Mutating a nanobody against a DUF427 domain-containing protein

The target, a DUF427 domain-containing protein from an Acidimicrobiales bacterium, has this sequence: MATPEWLQRARDQWTYTGATRPPFAIDPGADQESVWDYPRPPAVVPDTRLVEVRGPTGLIASTTASVRVMETSLPPSFYLPPNSIEEDALVIDGHRSHCEWKGEAEYLRLPGGSEVVGWRYPRPYDLFADYAGWVSFYPDRVDCSVAGEKVRPQNSHFYGGWITSELVGPFKGDPGVPSL

The starting binder is a nanobody of 126 residues: QVQLVESGGGLVQAGGSLRLSCAASGRSLISYNMGWFRQAQGKEREFVATISVIYGSTYYTNSVKGRFTISRDDATNTVYLQMNSLKPEDTAIYYCAATRNFRANQELPEERIAYWGQGTQVTVSS

Predicted starting complex, target first:
């Protein structure tokens, strides 16, 4: 008797750390990457492509010096240096959350609005220490692009991963993917 | 477009050393896993070494372990292969390779290589 599918998915969650790709993962092409190959704990990898973030009133951020945070099953989040953010483009929302790898997050919203559009870690743990105050954005709430390619959001408003054509999934939050 | 150009090949006596370089142009390879393959005359191309963007992990084929060292300098967009204690069996064309496939701590899968160099000849005489 084969292990029930739901139990097998739970056990697969415990084993996927980037060393072994799960059988449901899509094989990447030559210039693509599988998010199931990303490590746990996450890696931080510099990226020199032009990243732009735009809101309803114009440019919020632009840089060629971002980093990608890459974790098993997730599209990367791009983090932008504080000096790449337009003056007065963002305000602190007051809410906080905690990430076991990065520390306490501060959430950011557009001036005059109530919707959170991004976040940062002002006092991160060692893994993310070099990126204190760097900002990432929710692609379903502001217009994000990487080297001119429009970023697509994940299927959940909770997740802020940046989906571009270089990635293959399935991604965490997609139908049929373990909730891990 | 990315171009990979190998240099540093040549003729060397057994027991000697060579350092191969692979310079990239057209785009930064900072986000790429880099590696070296080689092809001896009459044989299939084989994996030699890789260096991953993830933690800088390296992996080597068994026949070169302890003798070859792969490294990268992201500021100059260059990958190196330091080859020590060379043997006649190391004679081959050496190819630089780049891929976005993040299979850390394993051989680079040849079918997933996005960019190849044209190769540089290494000849080890007895």
């Amino acid at each position: 008797m084969a292990t029930p599918e739901w139990l097998q998915r739970a056990r697969d969650q415990w084993t996927y750390t980037g060393a072994t790709r799960p059988p449901f993962a899509i094989d990447p092409g030559a210039d693509q990457e599988s998010v199931w190959d990303y490590p746990r704990p996450p890696a931080v990898v510099p990226d020199t492509r032009l990243v732009e973030v735009r809101g309803p009133t114009g440019l919020i951020a632009s840089t060629t010096a971002s980093v990608r945070v890459m974790e098993t099953s997730l599209p990367p989040s791009f983090y932008l240096p504080p000096n790449s953010i337009e003056e007065d483009a963002l305000v602190i929302d007051g809410h906080r959350s905690h990430c076991e790898w990065k520390g306490e997050a501060e959430y950011l919203r557009l001036p005059g609005g109530s919707e959170v559009v991004g976040w940062r870690y002002p006092r991160p743990y060692d893994l993310f220490a070099d990126y204190a105050g760097w900002v990432s954005f929710y692609p379903d709430r502001v217009d994000c692009s990487v080297a001119g390619e429009k970023v697509r959001p994940q299927n959940s408003h909770f997740y802020g991963g940046w989906i571009t054509s270089e990635l293959v999934g399935p991604f965490k939050g997609d139908p049929g993917v373990p909730s891990l | 477009q990315v171009q990979l150009v190998e240099s540093g090949g040549g003729l060397v006596q057994a027991g000697g050393s060579l350092r191969l370089s692979c310079a990239a142009s057209g785009r930064s390879l900072i986000s790429y896993n880099m590696g070296w393959f080689r092809q001896a005359q009459g044989k299939e191309r084989e994996f030699v070494a890789t260096i991953s963007v993830i933690y800088g992990s390296t992996y080597y084929t068994n026949s070169v372990k302890g003798r070859f060292t792969i490294s990268r300098d992201d500021a100059t967009n260059t990958v190196y292969l330091q080859m020590n204690s060379l043997k006649p069996e190391d004679t081959a064309i050496y190819y630089c390779a780049a891929t976005r496939n993040f299979r850390a701590n394993q051989e680079l899968p040849e079918e997933r290589i996005a960019y190849w160099g044209q190769g540089t000849q290494v000849t080890v005489s007895s």

Residues are numbered sequentially along each chain, not by an antibody scheme. The site on the target is mostly loop and has an acidic region, formed by Asp27, Asp31, Glu33, Asp37 and Glu166, with Arg21, Arg49 and Arg68 nearby. The binder's third variable loop, CDR3, lies against this region. CDR2 and part of CDR1 meet a less polar stretch of the target that includes Pro39, Pro42, Ala43, Val45 and Pro46.

Each trial makes one mutation in the parent, meaning the best design so far. All structures, and all gains, losses and ties in affinity, are computed rather than measured.

The first trial is F102P, in CDR3. Carrying it, the nanobody is predicted to bind about as well as the parent. Phe102 rests against target Glu33, Tyr38 and Met70, whereas proline only grazes target Asp37. Giving up that packing costs little, which suggests that the aromatic ring is not essential. The parent is kept.

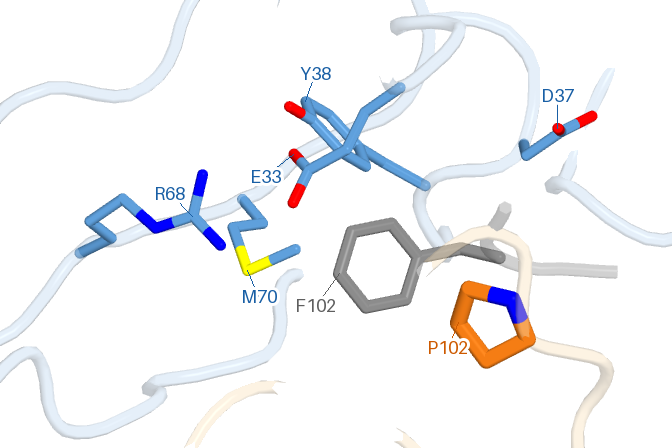
F102P, with the old side chain in gray, the new one in orange and target residues, including Glu33, Asp37, Tyr38 and Met70, in blue. Here and below, any dashes link polar atoms that lie close in one sampled model; a bond that most other predictions lack is treated as absent in the text.

R100Q, also in CDR3, is computed to be a strongly affinity-reducing change. Arg100 lies against target Asp31 and Glu33 and forms salt bridges with Glu33 and Glu166, despite the like charges of target Arg49 and Arg68 close by. With glutamine, the binder cannot be placed reliably on the target. Glutamine can form hydrogen bonds but has no charge, so the loss of the salt bridges is a likely cause.

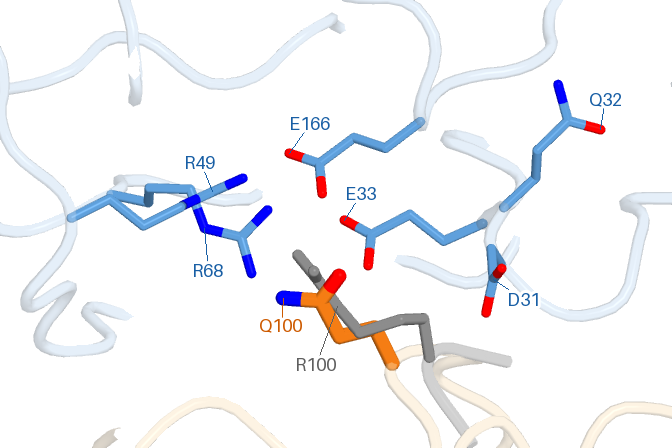
R100Q among target Asp31, Glu33, Arg49, Arg68 and Glu166.

In silico, R100D should lower affinity sharply, and this variant also yields no trustworthy model of the complex. Aspartate would bring a short, negative side chain to the place where arginine pairs with target Glu33 and Glu166. The nearby target arginines apparently do not compensate, and Arg100 stays.

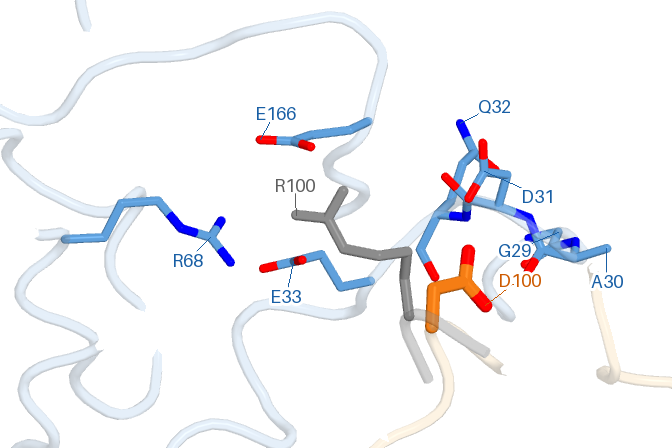
R100D laid onto the parent's pose, near target Asp31, Glu33, Arg68 and Glu166.

Relative to the parent, V53P in CDR2 is predicted to make the nanobody a better binder. Val53 packs against target Val45, which proline hardly reaches, so the local contact does not explain the gain. New contacts appear elsewhere: binder Ser28 hydrogen-bonds to target Thr48, binder Ile54 meets target Met70, and binder Arg100 meets target Gln32. Proline restricts the backbone and may hold the loop in a shape that seats its neighbors better. V53P is carried forward.

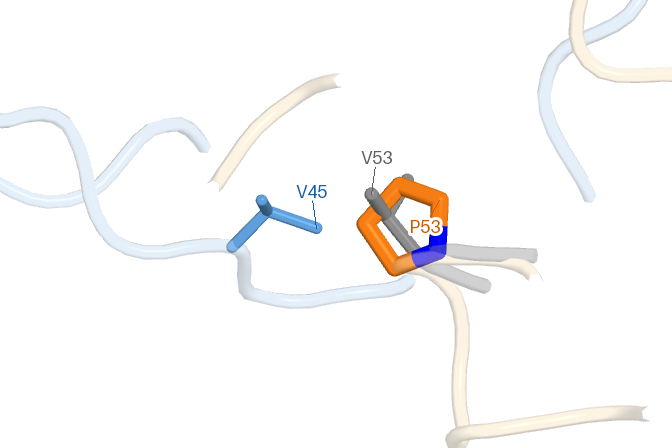
V53P beside target Val45.

The binder bearing F102D is expected to engage the target far less tightly than this new parent does. Phenylalanine offers a nonpolar face to the target surface around Tyr38, while the aspartate variant has no dependable bound pose. Since proline is tolerated here, the trouble is probably less the missing ring than a negative charge close to target Glu33 and Asp37.

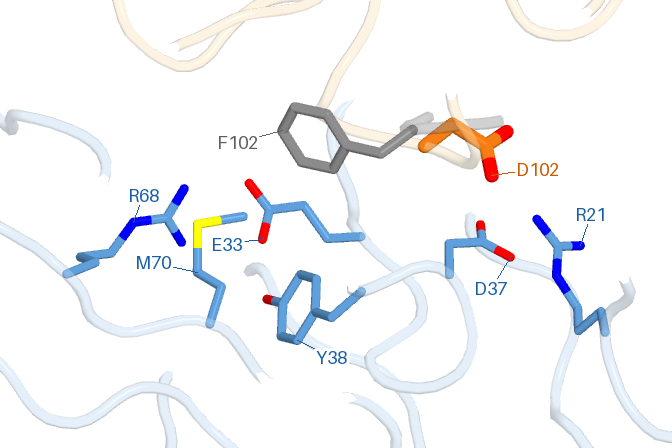
F102D laid onto the parent's pose, with target Glu33, Asp37, Tyr38 and Met70.

Carrying R112K in CDR3, the nanobody is predicted to be a stronger binder than the parent. Arg112 forms a salt bridge with target Asp27 but also sits near the positive charge of target Arg21. Lysine keeps the bridge, avoids that close approach and adds a hydrogen bond to the backbone of target Pro28. Binder Thr99 and Arg100 also gain hydrogen bonds to the backbone of target Ala30, although binder Arg103 loses its packing against target Asp37. Less repulsion and better backbone bonding plausibly account for the gain, and R112K joins V53P in the parent.

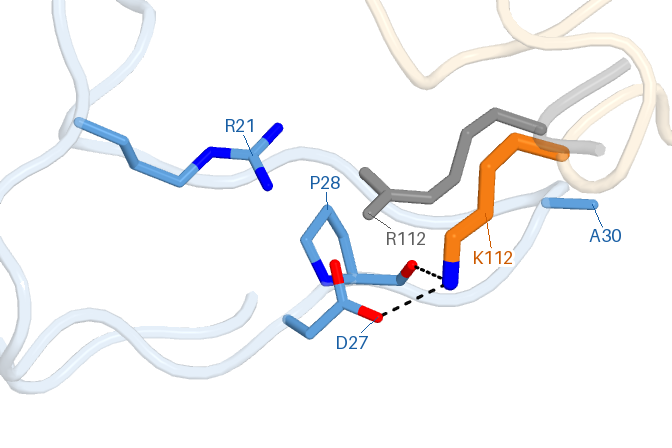
R112K with target Arg21, Asp27, Pro28 and Ala30.

In the modelled complex, F102L is an affinity-enhancing change. In the current parent Phe102 lies against target Asp37 and Tyr38, and leucine settles against target Glu33 instead. Next door, binder Arg103 now packs against target Arg21 and Asp37, while binder Thr99 gives up its hydrogen bond to target Ala30. A smaller side chain that is still hydrophobic may let this part of CDR3 fit more comfortably. F102L becomes part of the parent.

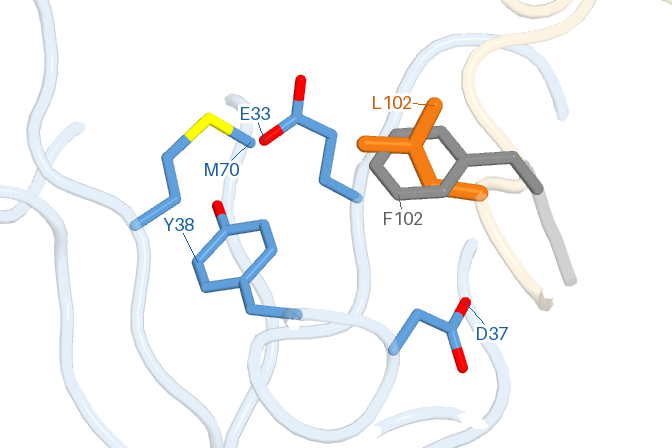
F102L among target Glu33, Asp37, Tyr38 and Met70.

By calculation, Y55G in CDR2 should lower affinity. Tyr55 rests on target Pro39 and Ala43 and hydrogen-bonds to the backbone of target Pro42, whereas glycine makes no lasting contact. Tyrosine suits a proline-rich surface because it combines a flat ring for packing with a hydroxyl that can reach exposed backbone. Losing those interactions probably explains the result, and Tyr55 is retained.

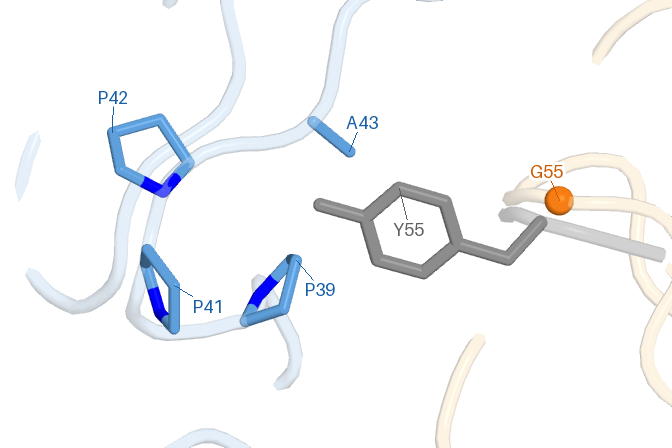
Y55G beside target Pro39, Pro41, Pro42 and Ala43.

Relative to the parent, S31W in CDR1 makes for a much poorer predicted binder. Binder Ser31 hydrogen-bonds to target Arg68, and with tryptophan the binder's placement becomes uncertain. A reasonable inference is that a space suited to a small hydroxyl group cannot take so large a ring.

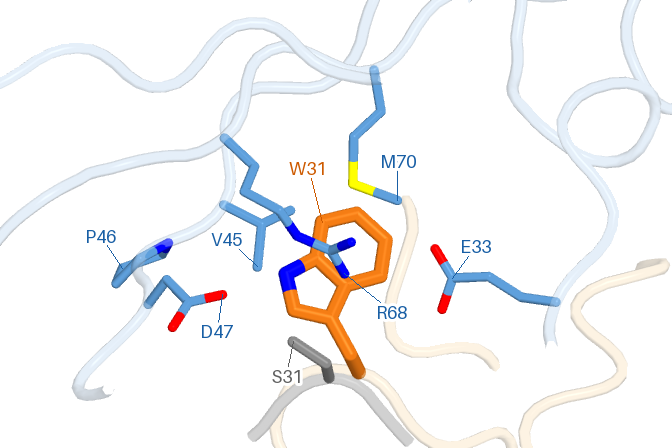
S31W near target Glu33, Val45, Asp47, Arg68 and Met70.

The binder bearing L102T is modelled to engage the target less tightly than the parent does. Leucine's packing against target Glu33 gives way to a glancing contact with target Asp37. Binder Thr99 regains its bond to target Ala30, but binder Ser28 loses its bond to target Thr48. Threonine is shorter and more polar, and seems unable to reproduce leucine's fit, so Leu102 stays.

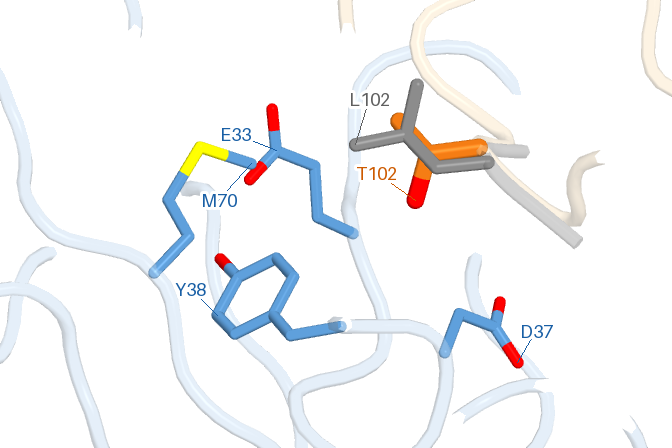
L102T among target Glu33, Asp37, Tyr38 and Met70.

Carrying T99Q in CDR3, the nanobody is expected to be a far weaker binder than the parent. Thr99 only brushes target Ala30, glutamine holds no steady contact, and binder Arg100 even gains packing against target Glu166. These contacts do not explain so large a loss. Threonine may help to shape the loop, a reminder that a residue with little target contact is not necessarily free to change.

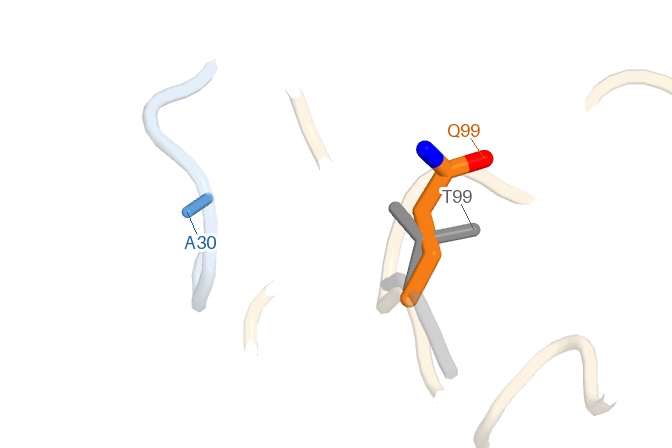
T99Q beside target Ala30.

I30H, in CDR1, is computed to be an affinity-reducing change. Binder Ile30 sits against target Pro46, a good nonpolar match, while histidine shifts to target Asp47. Hydrogen bonds from binder Ser28, Ser31 and Asn101 to target Thr48, Arg68 and Arg21, respectively, all disappear. The isoleucine may therefore act as an anchor that keeps other groups aligned, and it remains in the parent.

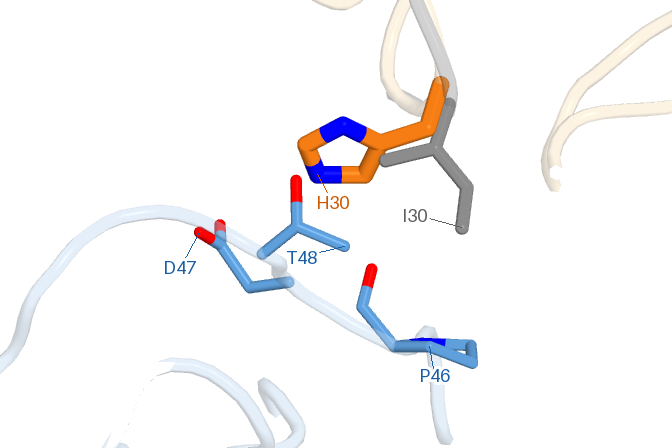
I30H with target Pro46, Asp47 and Thr48.

In silico, R100K should leave affinity about where it is. Lysine reproduces arginine's packing against target Asp31, Gln32 and Glu33 and its salt bridges with target Glu33 and Glu166, and it remains near the same target arginines. Binder Ala114 picks up a contact with target Asp31, to no evident benefit. Set beside glutamine and aspartate, this result suggests that the position needs a positive charge on a long side chain. The parent keeps arginine.

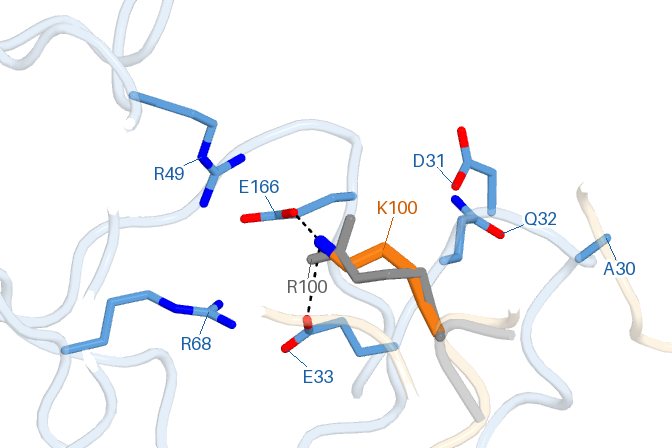
R100K among target Asp31, Gln32, Glu33, Arg49, Arg68 and Glu166.

Relative to the parent, Y115F in CDR3 is predicted to give an equivalent binder. Tyr115 hydrogen-bonds to target Asp31, and phenylalanine, lacking the hydroxyl, scarcely contacts it. The bond appears to contribute little, as can happen when water serves both partners equally well. The mutation is not adopted.

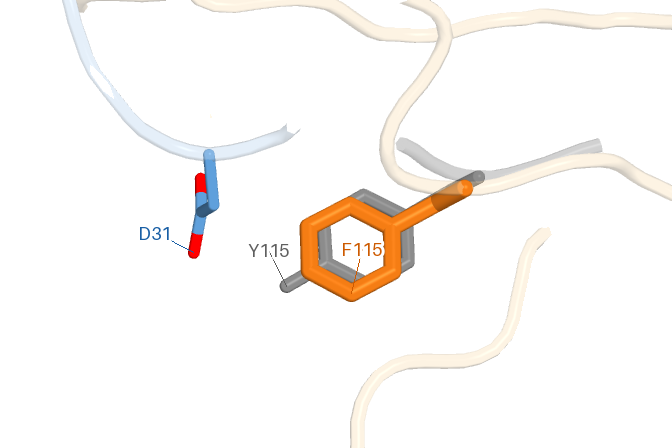
Y115F beside target Asp31.

The binder bearing I113Y, in CDR3, is expected to hold the target less tightly than the parent does. Ile113 makes only marginal contact with target Ala30, and tyrosine makes none that persists. The losses lie elsewhere, in the hydrogen bonds from binder Ser28 to target Thr48, binder Ser31 to target Arg68, and binder Lys112 to the backbone of target Pro28. The larger ring may disturb how the loops are presented, and isoleucine is kept.

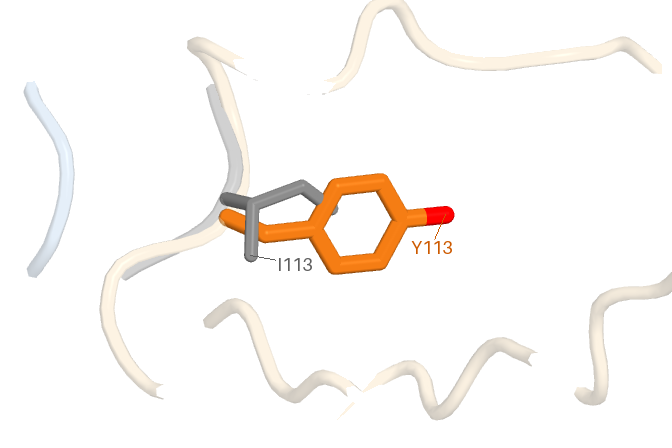
I113Y, with no target residue close enough to be drawn.

Carrying R27N in CDR1, the nanobody is predicted to bind much as the parent does. Binder Arg27 only skims target Asp31, and asparagine has no stable contact. This arginine forms no salt bridge with the target, which probably explains why its charge can go at little cost. The parent is unchanged.

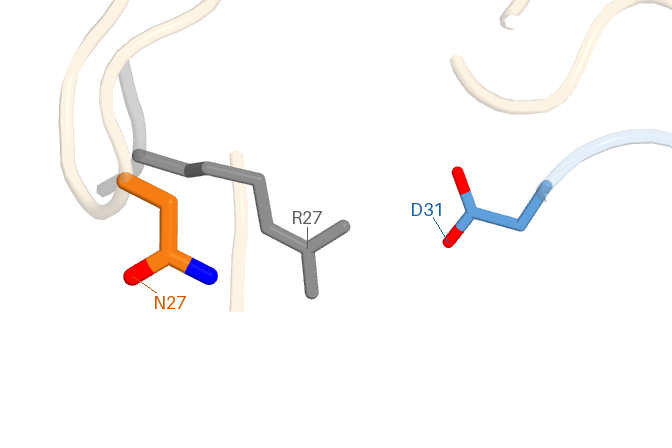
R27N near target Asp31.

For the modelled complex, R100F is a strongly affinity-reducing change. In place of arginine's packing and its salt bridges with target Glu33 and Glu166, there is no convincing bound arrangement. Phenylalanine supplies bulk without charge, so the result supports the inference that positive charge is what this position needs.

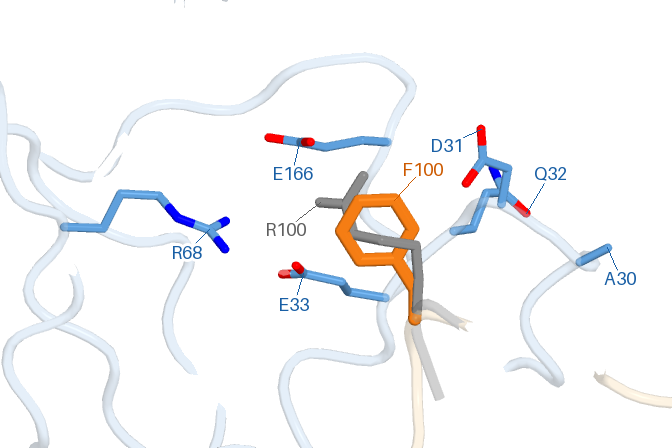
R100F laid onto the parent's pose, near target Asp31, Gln32, Glu33 and Glu166.

The best design overall carries V53P, R112K and F102L: QVQLVESGGGLVQAGGSLRLSCAASGRSLISYNMGWFRQAQGKEREFVATISPIYGSTYYTNSVKGRFTISRDDATNTVYLQMNSLKPEDTAIYYCAATRNLRANQELPEEKIAYWGQGTQVTVSS

It is predicted to bind far better than the starting nanobody, and its interface is modelled with confidence.

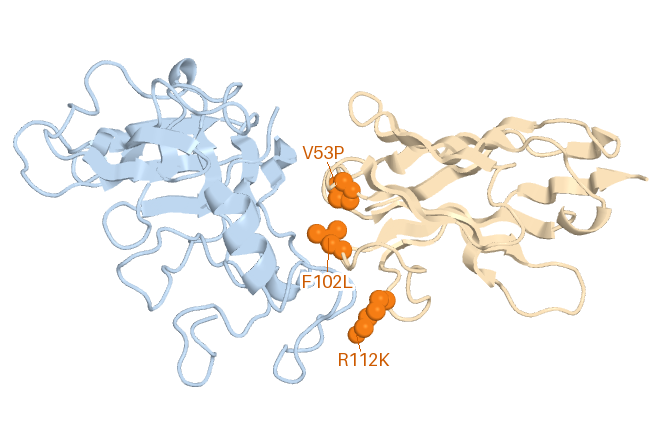
The whole final complex, with the target in pale blue, the binder in pale orange and the side chains changed by V53P, F102L and R112K as orange spheres.

Against this target, the predictions favor a CDR3 that brings positive charge to the acidic loops. Binder position 100 needs arginine or lysine to pair with target Glu33 and Glu166. At binder position 112, lysine is preferred to arginine, reaching target Asp27 while staying clear of target Arg21. At binder position 102, leucine does best among the residues tried, with phenylalanine and proline comparable to each other.

Along the less polar stretch, the predictions favor binder Ile30 against target Pro46, binder Tyr55 against target Pro39 and Ala43, and proline at binder position 53, perhaps for loop shape. They also favor keeping the small binder Ser31 beside target Arg68, and keeping binder Thr99 and Ile113 despite their scant contact. Binder positions 27 and 115 each tolerate the one substitution tried. The binder changes to avoid are a neutral or acidic residue at 100, aspartate or threonine at 102, a bulky ring at 31 or 113, glutamine at 99, histidine at 30 and removal of the side chain at 55.